# Reading a minibinder interface with a DUF2321 protein

The target is a DUF2321 domain-containing protein, or possibly one domain of it. Its site consists mostly of loops, offering polar, positively charged and hydrophobic side chains alongside exposed backbone.

Target sequence: MSGYYDNATICLNGHVSSSRSSNYTKHCKTCGETTISNCESCNASIQGKYIVPGVLDLASKYKRPAYCHNCGLQYPWTSRVIENAIELLALDEDLPDDHKETIKLALPDLLVEKPSTPVAIAKYKKYIDKTQSYIKDGLKNILVDVVSETVKKSIWG

Starting binder, a helical design of 80 residues: SNARFARLMYAGIRAAERRDDDAAVRTAEELLEMEDEIDNDLVSHLEDILAARANGDDRGFDRAWQIVADMFRESLRSQQ

The predicted pose of the binder on its target:
């Protein structure tokens, strides 16, 4: 029996309104932001939970995608995490621009595990202790819930 | 674990059916501690249970528990 991906509805900040074409809302119950069901660049449906006909599995969590499966571009919640982290880094007037750039370039590889992720972890850890404390804490708050468990443990574990 | 999840679901649904609303709420809260391990749509309904209780919305509370119970019964049939 073969399965298929259902459709998801996710707010622009990344909160999942529905992982299965049901019980979705036009605005996020958590943050009020507009929800989308399609990639804003190519209009492909956002893949939801994997469905096997006749099976309803409640003991597994849907993981929202960071990138569109059809066009490869970042979803808005991925872009917003990166943009917010960059903006927060920009507030540190004492950190050299090349250090900020190194952290900035590492961010996409922290969000989704790739072969480059260990290098991104090393780059982040190398420079993050040189940032002001409130900026370091703010970056953790932005990133800790959106990175993989491996990245989370490597940086903050 | 699946065993803890199943025990909490049975306990919460039975508590709601008996009108033991305090036990039903407590069980919904324990299930939400597992939110990273369970279905997102189920989590949304559990959150609706807590919101209905906080707002004194008895009809909404009962309706949300009925939805949760229906989902759980369907999942059991689909796993058998």

All structures and outcomes here are computed from models of the interface, and none is measured. Each round is compared with the parent sequence, the best design up to that point.

## 1. Ile38 to Tyr, Asn40 to Leu

What is the net effect of Ile38 to Tyr with Asn40 to Leu? A large predicted loss in binding. In the parent, loop residue Ile38 only grazes target Leu58 through Lys61, while Asn40, in helix 3, rests against target Val16 and Tyr62 and hydrogen-bonds to the latter's backbone. Leucine's side chain cannot make that bond, but the variant has no reliable placement and either substitution could be responsible.

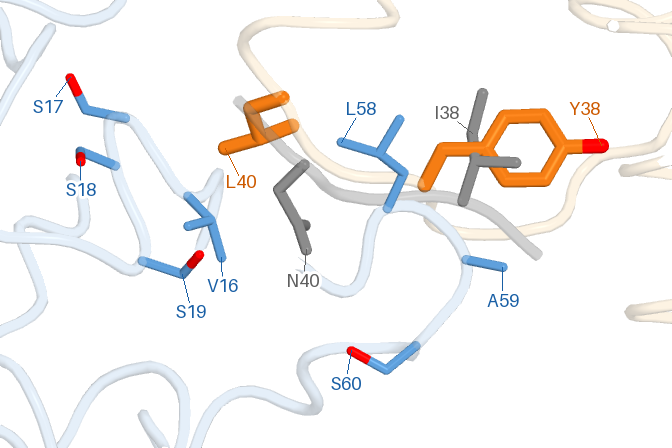
Ile38 to Tyr and Asn40 to Leu near target Val16 and Leu58, with old side chains gray, new ones orange and target residues blue. The close-ups each come from a single predicted structure, whose polar contacts are dashed; the discussion ignores those that don't recur across predictions.

## 2. His45 to Tyr

Does His45 to Tyr improve binding? No, the prediction is roughly neutral. This helix 3 position trades a hydrogen bond to target Asn23 for packing against it, apparently an even exchange. The parent stays.

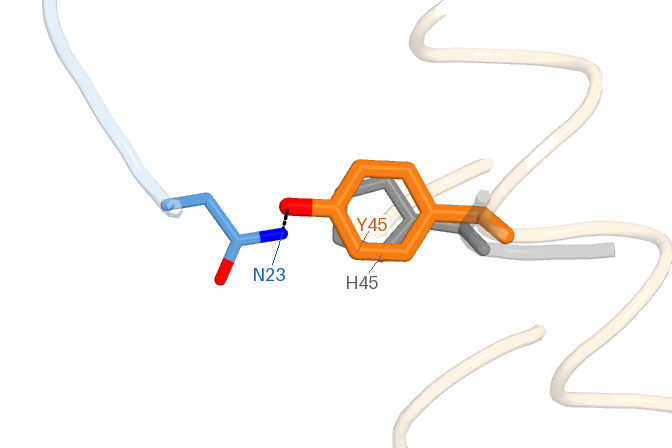
His45 to Tyr beside target Asn23.

## 3. Asn40 to His

How would you describe the impact of Asn40 to His? Negative, the model suggests. Histidine can form hydrogen bonds, but its ring may fit poorly where asparagine meets target Val16 and Tyr62. The predicted arrangement is too uncertain to check this.

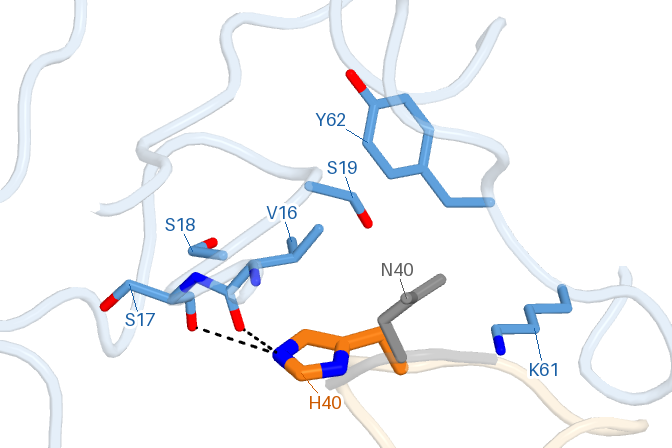
Asn40 to His near target Val16 and Tyr62.

## 4. Asn2 to Gln, Ile38 to Ala

Does pairing Asn2 to Gln with Ile38 to Ala affect binding? It seems to: predicted binding weakens. Asn2, in helix 1, only brushes target Ala59, and Ile38 also makes little contact. Isoleucine might support the binder's loop, but with paired changes and no dependable model, the cause stays open.

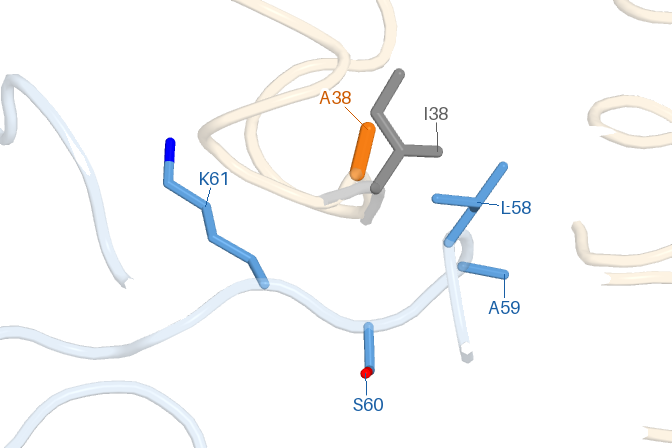
Ile38 to Ala near target Leu58 through Lys61.

## 5. Asp41 to Glu, His45 to Asn

Is Asp41 to Glu with His45 to Asn a help, a hindrance or neither? Neither, by prediction. In helix 3, Glu41 keeps the salt bridge to target Arg20 and moves its backbone hydrogen bond from target Ser19 to Ser18. Asn45 lets go of target Asn23. The binder shifts, with gains and losses elsewhere that seem to cancel, and the parent stays.

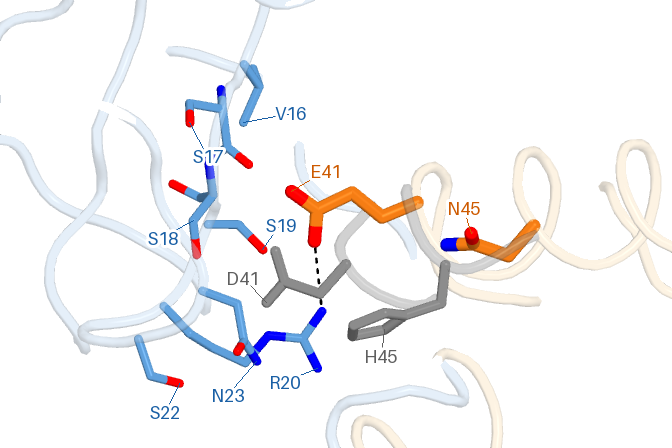
Asp41 to Glu and His45 to Asn near target Ser18, Arg20 and Asn23.

## 6. Ala6 to Glu

Can we order Ala6 to Glu without worrying about losing binding? By prediction, yes: binding should improve greatly. Neither residue at this helix 1 position steadily touches the target. Elsewhere, binder Phe72 now meets target Leu58, and binder Glu35 loses its backbone hydrogen bond to target Lys61. These changes hardly explain so large a gain, which may be indirect. Glu6 joins the parent sequence.

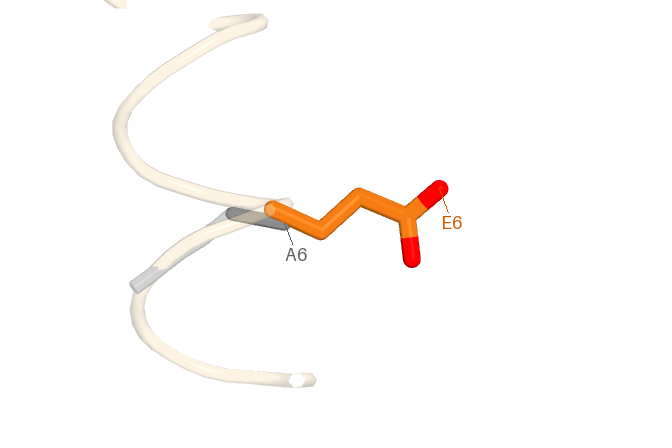
Ala6 to Glu, with no target residue close enough to draw.

## 7. Asn40 to Arg

What is the net effect of Asn40 to Arg? A predicted loss in binding. Arginine abandons the packing and backbone hydrogen bond at target Tyr62, making both with target Val16 instead. Together with the histidine result, this suggests that a compact amide suits the spot.

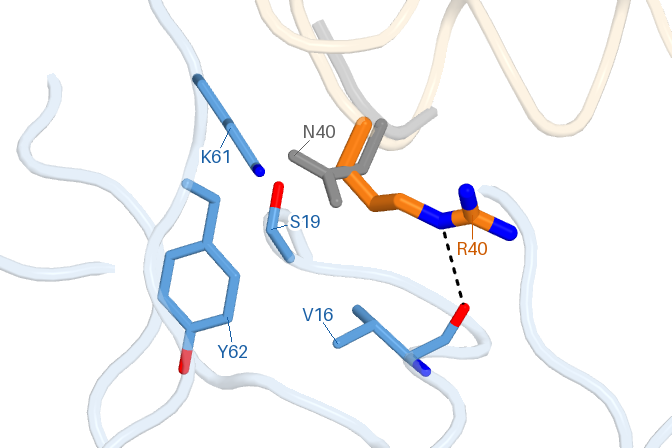
Asn40 to Arg near target Val16 and Tyr62.

## 8. Ile38 to His, Asp39 to Asn

Does Ile38 to His with Asp39 to Asn improve binding? No, predicted binding is far worse. Beside the lightly engaged Ile38, loop residue Asp39 forms salt bridges with target Arg20 and Lys49 and pairs its backbone with target Leu58 and Ser60. Removing its charge is a plausible cause, but the variant cannot be placed confidently and His38 may contribute.

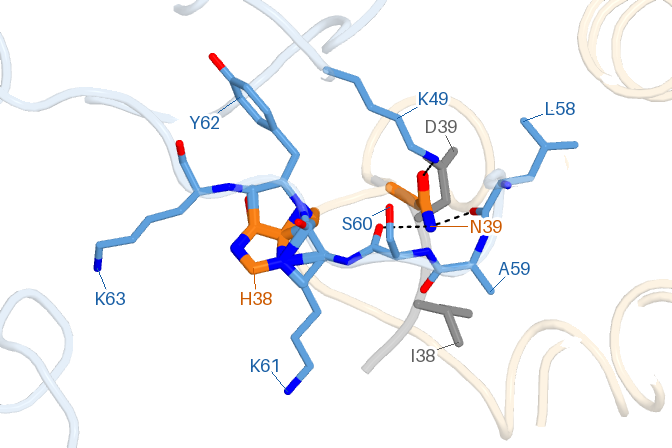
Ile38 to His and Asp39 to Asn near target Lys49, Leu58 and Ser60.

## 9. Met71 to Glu

How would you describe the impact of Met71 to Glu? Positive, according to the model. In helix 4, methionine lies against target Leu58; glutamate instead forms a salt bridge with target Arg20 and packs against target Leu56. Binder Asp41 also gains a hydrogen bond to target Ser22. The charge pairing probably outweighs losses elsewhere, including Phe72's contact with target Leu58. Glu71 is carried forward.

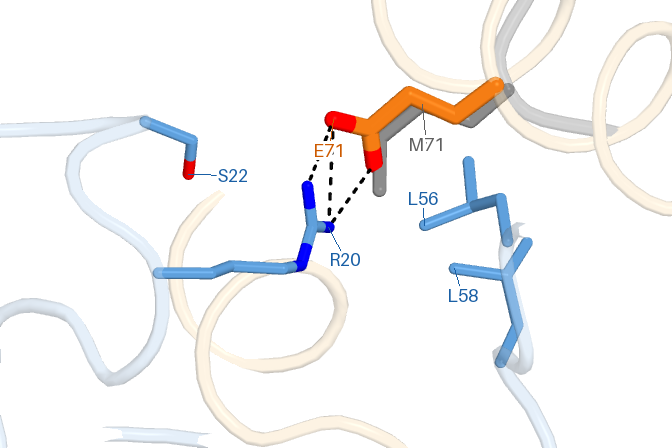
Met71 to Glu near target Arg20, Leu56 and Leu58.

## 10. His45 to Tyr, Trp65 to Leu

Does His45 to Tyr with Trp65 to Leu affect binding? It seems to: predicted binding improves. His45 scarcely reaches target Asn23 in this parent, whereas tyrosine packs against it and hydrogen-bonds to target Ser22, including its backbone. Position 65, in helix 4, has no lasting target contact either way, and binder Phe72 regains target Leu58. Tyr45 alone was neutral in an earlier parent, so neither substitution can claim the credit. Both are kept.

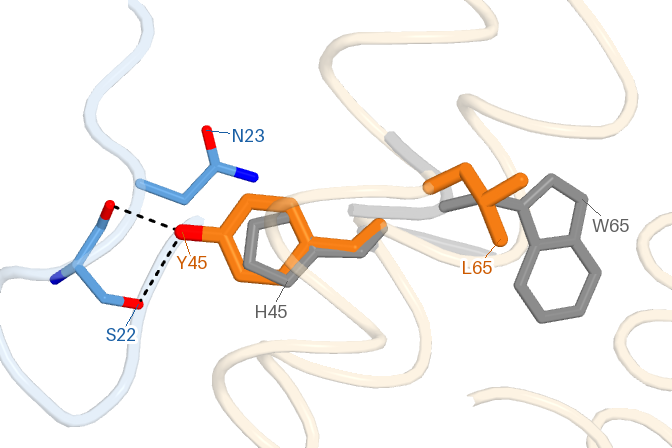
His45 to Tyr and Trp65 to Leu, with target Ser22 and Asn23.

## 11. Glu71 to Leu

Is Glu71 to Leu a help, a hindrance or neither? A large hindrance, by prediction. Leucine gives up the salt bridge to target Arg20 and only skims target Leu56 and Leu58. Binder Asp41 and Tyr45 also lose hydrogen bonds to target Ser22, suggesting that the glutamate helps seat this region.

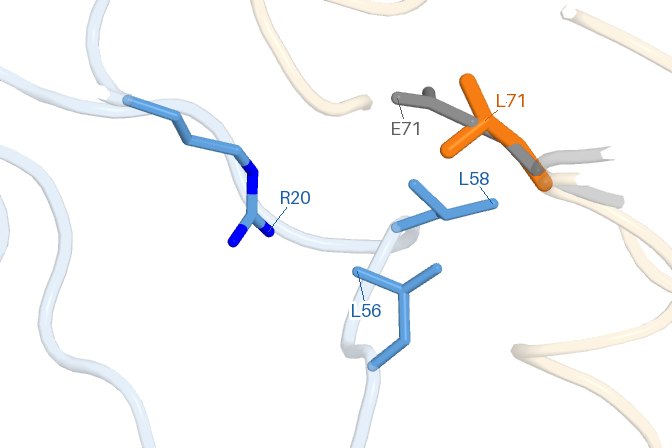
Glu71 to Leu near target Arg20, Leu56 and Leu58.

## 12. Phe5 to Leu

Can we order Phe5 to Leu without worrying about losing binding? Predicted binding should hold steady. In helix 1, the smaller side chain keeps target Ala59 but loses target Leu58, perhaps tolerable because other binder residues surround that leucine. The parent keeps Phe5.

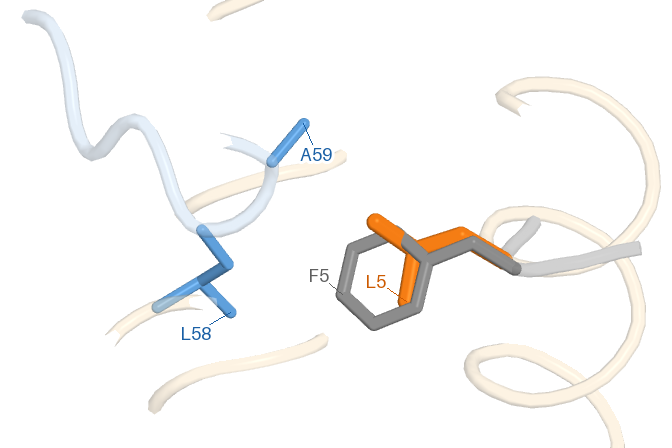
Phe5 to Leu beside target Leu58 and Ala59.

## 13. Ser78 to Ala

What is the net effect of Ser78 to Ala? Essentially none is predicted. Serine, in helix 4, touches target Val55 and hydrogen-bonds to the backbone of target Leu56; alanine barely reaches either. Binder Asp39 gains packing against target Arg20, which may compensate. Ser78 stays.

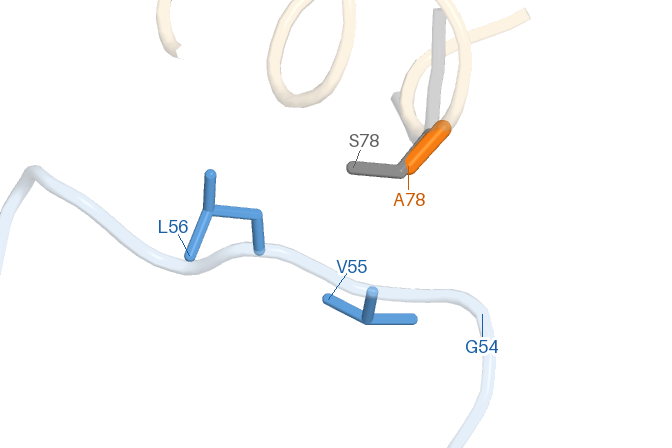
Ser78 to Ala beside target Gly54, Val55 and Leu56.

## 14. Glu71 to Met

Does Glu71 to Met improve binding? No, predicted binding is worse. Methionine recovers its packing against target Leu58 but gives up target Arg20 and Leu56. The drop is milder than with leucine, perhaps because methionine packs better, yet neither supplies the charge.

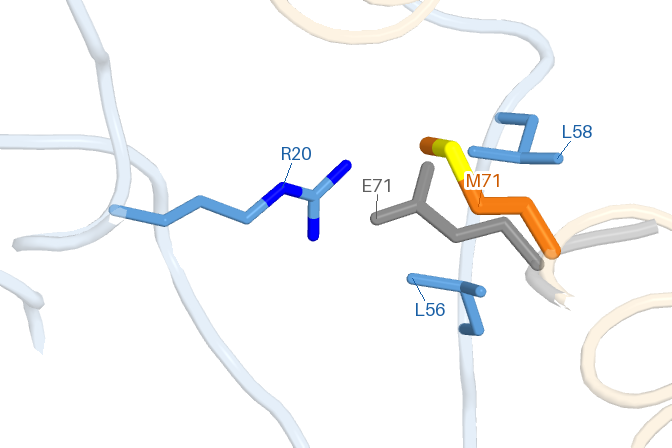
Glu71 to Met near target Arg20, Leu56 and Leu58.

## 15. Asp39 to Ser, Phe72 to Ser

How would you describe the impact of Asp39 to Ser with Phe72 to Ser? Strongly negative in the prediction. The pair removes both the charge facing target Arg20 and Lys49 and the helix 4 ring lying against target Leu58. No trustworthy arrangement emerges, and either loss could matter.

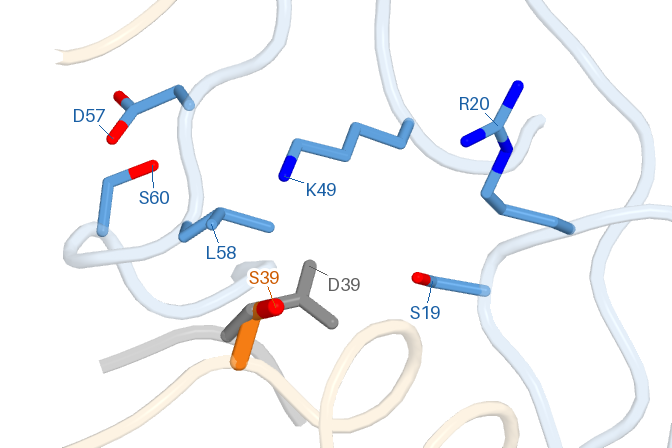
Asp39 to Ser near target Arg20, Lys49 and Leu58.

## 16. Asp41 to Glu

Does Asp41 to Glu affect binding? Not appreciably, the model suggests. Glutamate keeps the hydrogen bonds to target Ser18, Ser19 and Ser22 and adds a salt bridge to target Arg20 that aspartate lacks in this parent. However, binder Leu42, Ser44 and Tyr45 each lose contact, apparently offsetting the gain. Asp41 stays.

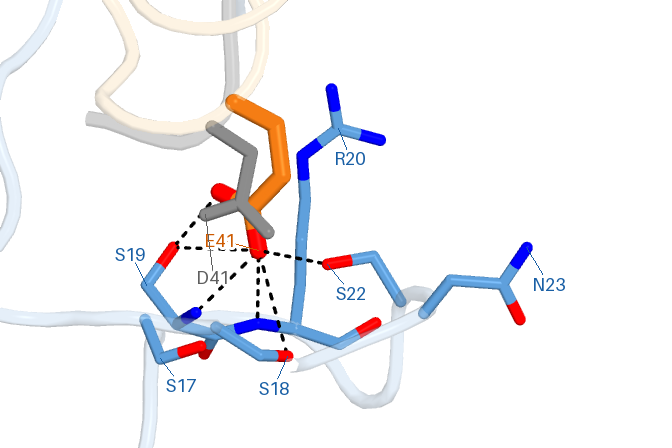
Asp41 to Glu near target Ser18, Ser19, Arg20 and Ser22.

## 17. Asp39 to Asn, Ser44 to His

Is Asp39 to Asn with Ser44 to His a help, a hindrance or neither? A large predicted hindrance. Asparagine cannot form the salt bridges to target Arg20 and Lys49, and histidine may crowd the place where Ser44, in helix 3, hydrogen-bonds to target Asn23 and Lys29. The binder's position becomes uncertain, and the two effects cannot be separated.

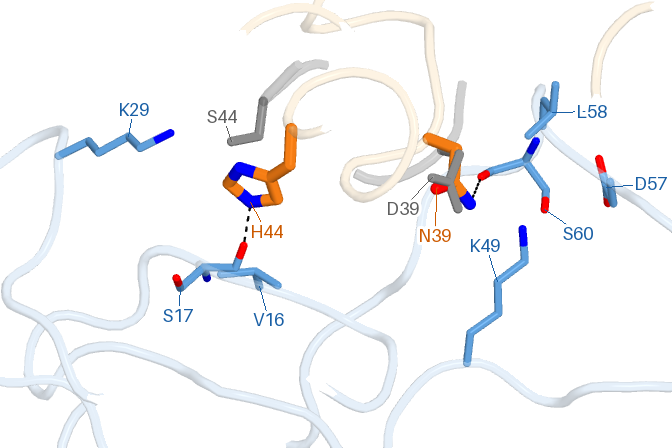
Asp39 to Asn and Ser44 to His near target Lys29, Lys49 and Leu58.

## What this target wants

The best design comes from round 10 and combines Ala6 to Glu, His45 to Tyr, Trp65 to Leu and Met71 to Glu. Its modelled interface is confident, and its predicted binding is far better than the start's.

Final sequence: SNARFERLMYAGIRAAERRDDDAAVRTAEELLEMEDEIDNDLVSYLEDILAARANGDDRGFDRALQIVADEFRESLRSQQ

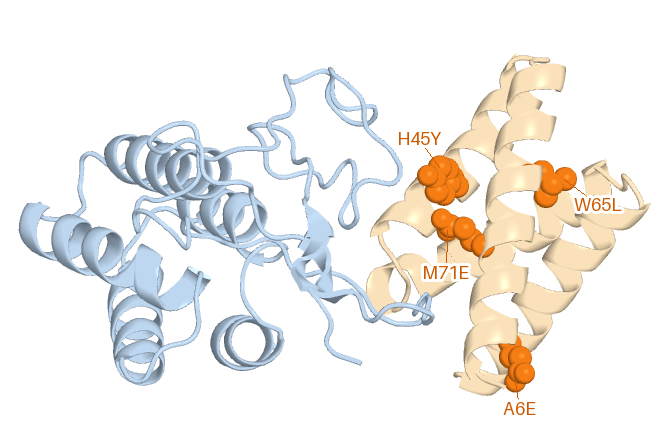
The final complex, with the target pale blue, the binder pale orange and the substituted side chains as orange spheres.

The predictions favor acidic binder residues facing the target's positive charges: Glu71 at Arg20, Asp39 at Arg20 and Lys49, and Asp48 at Lys29. The evidence is clearest for Glu71, since Asp39 never changes alone and Asp48 is untested. They also favor Asn40 against the backbone of target Tyr62, and either Asp or Glu at binder position 41 among the target's serines.

Binder Phe5, Leu42 and Phe72 give target Leu58 hydrophobic cover, although Leu serves about equally at position 5, as does Ala for Ser78. Tyr45 with Leu65 is favored as a pair, and Glu6 is favored despite making no steady target contact.

The predictions argue against Leu or Met at binder position 71 and His or Arg at position 40. Replacing Ile38 or Asp39 also looks risky, since every pair of substitutions involving either lowers predicted binding.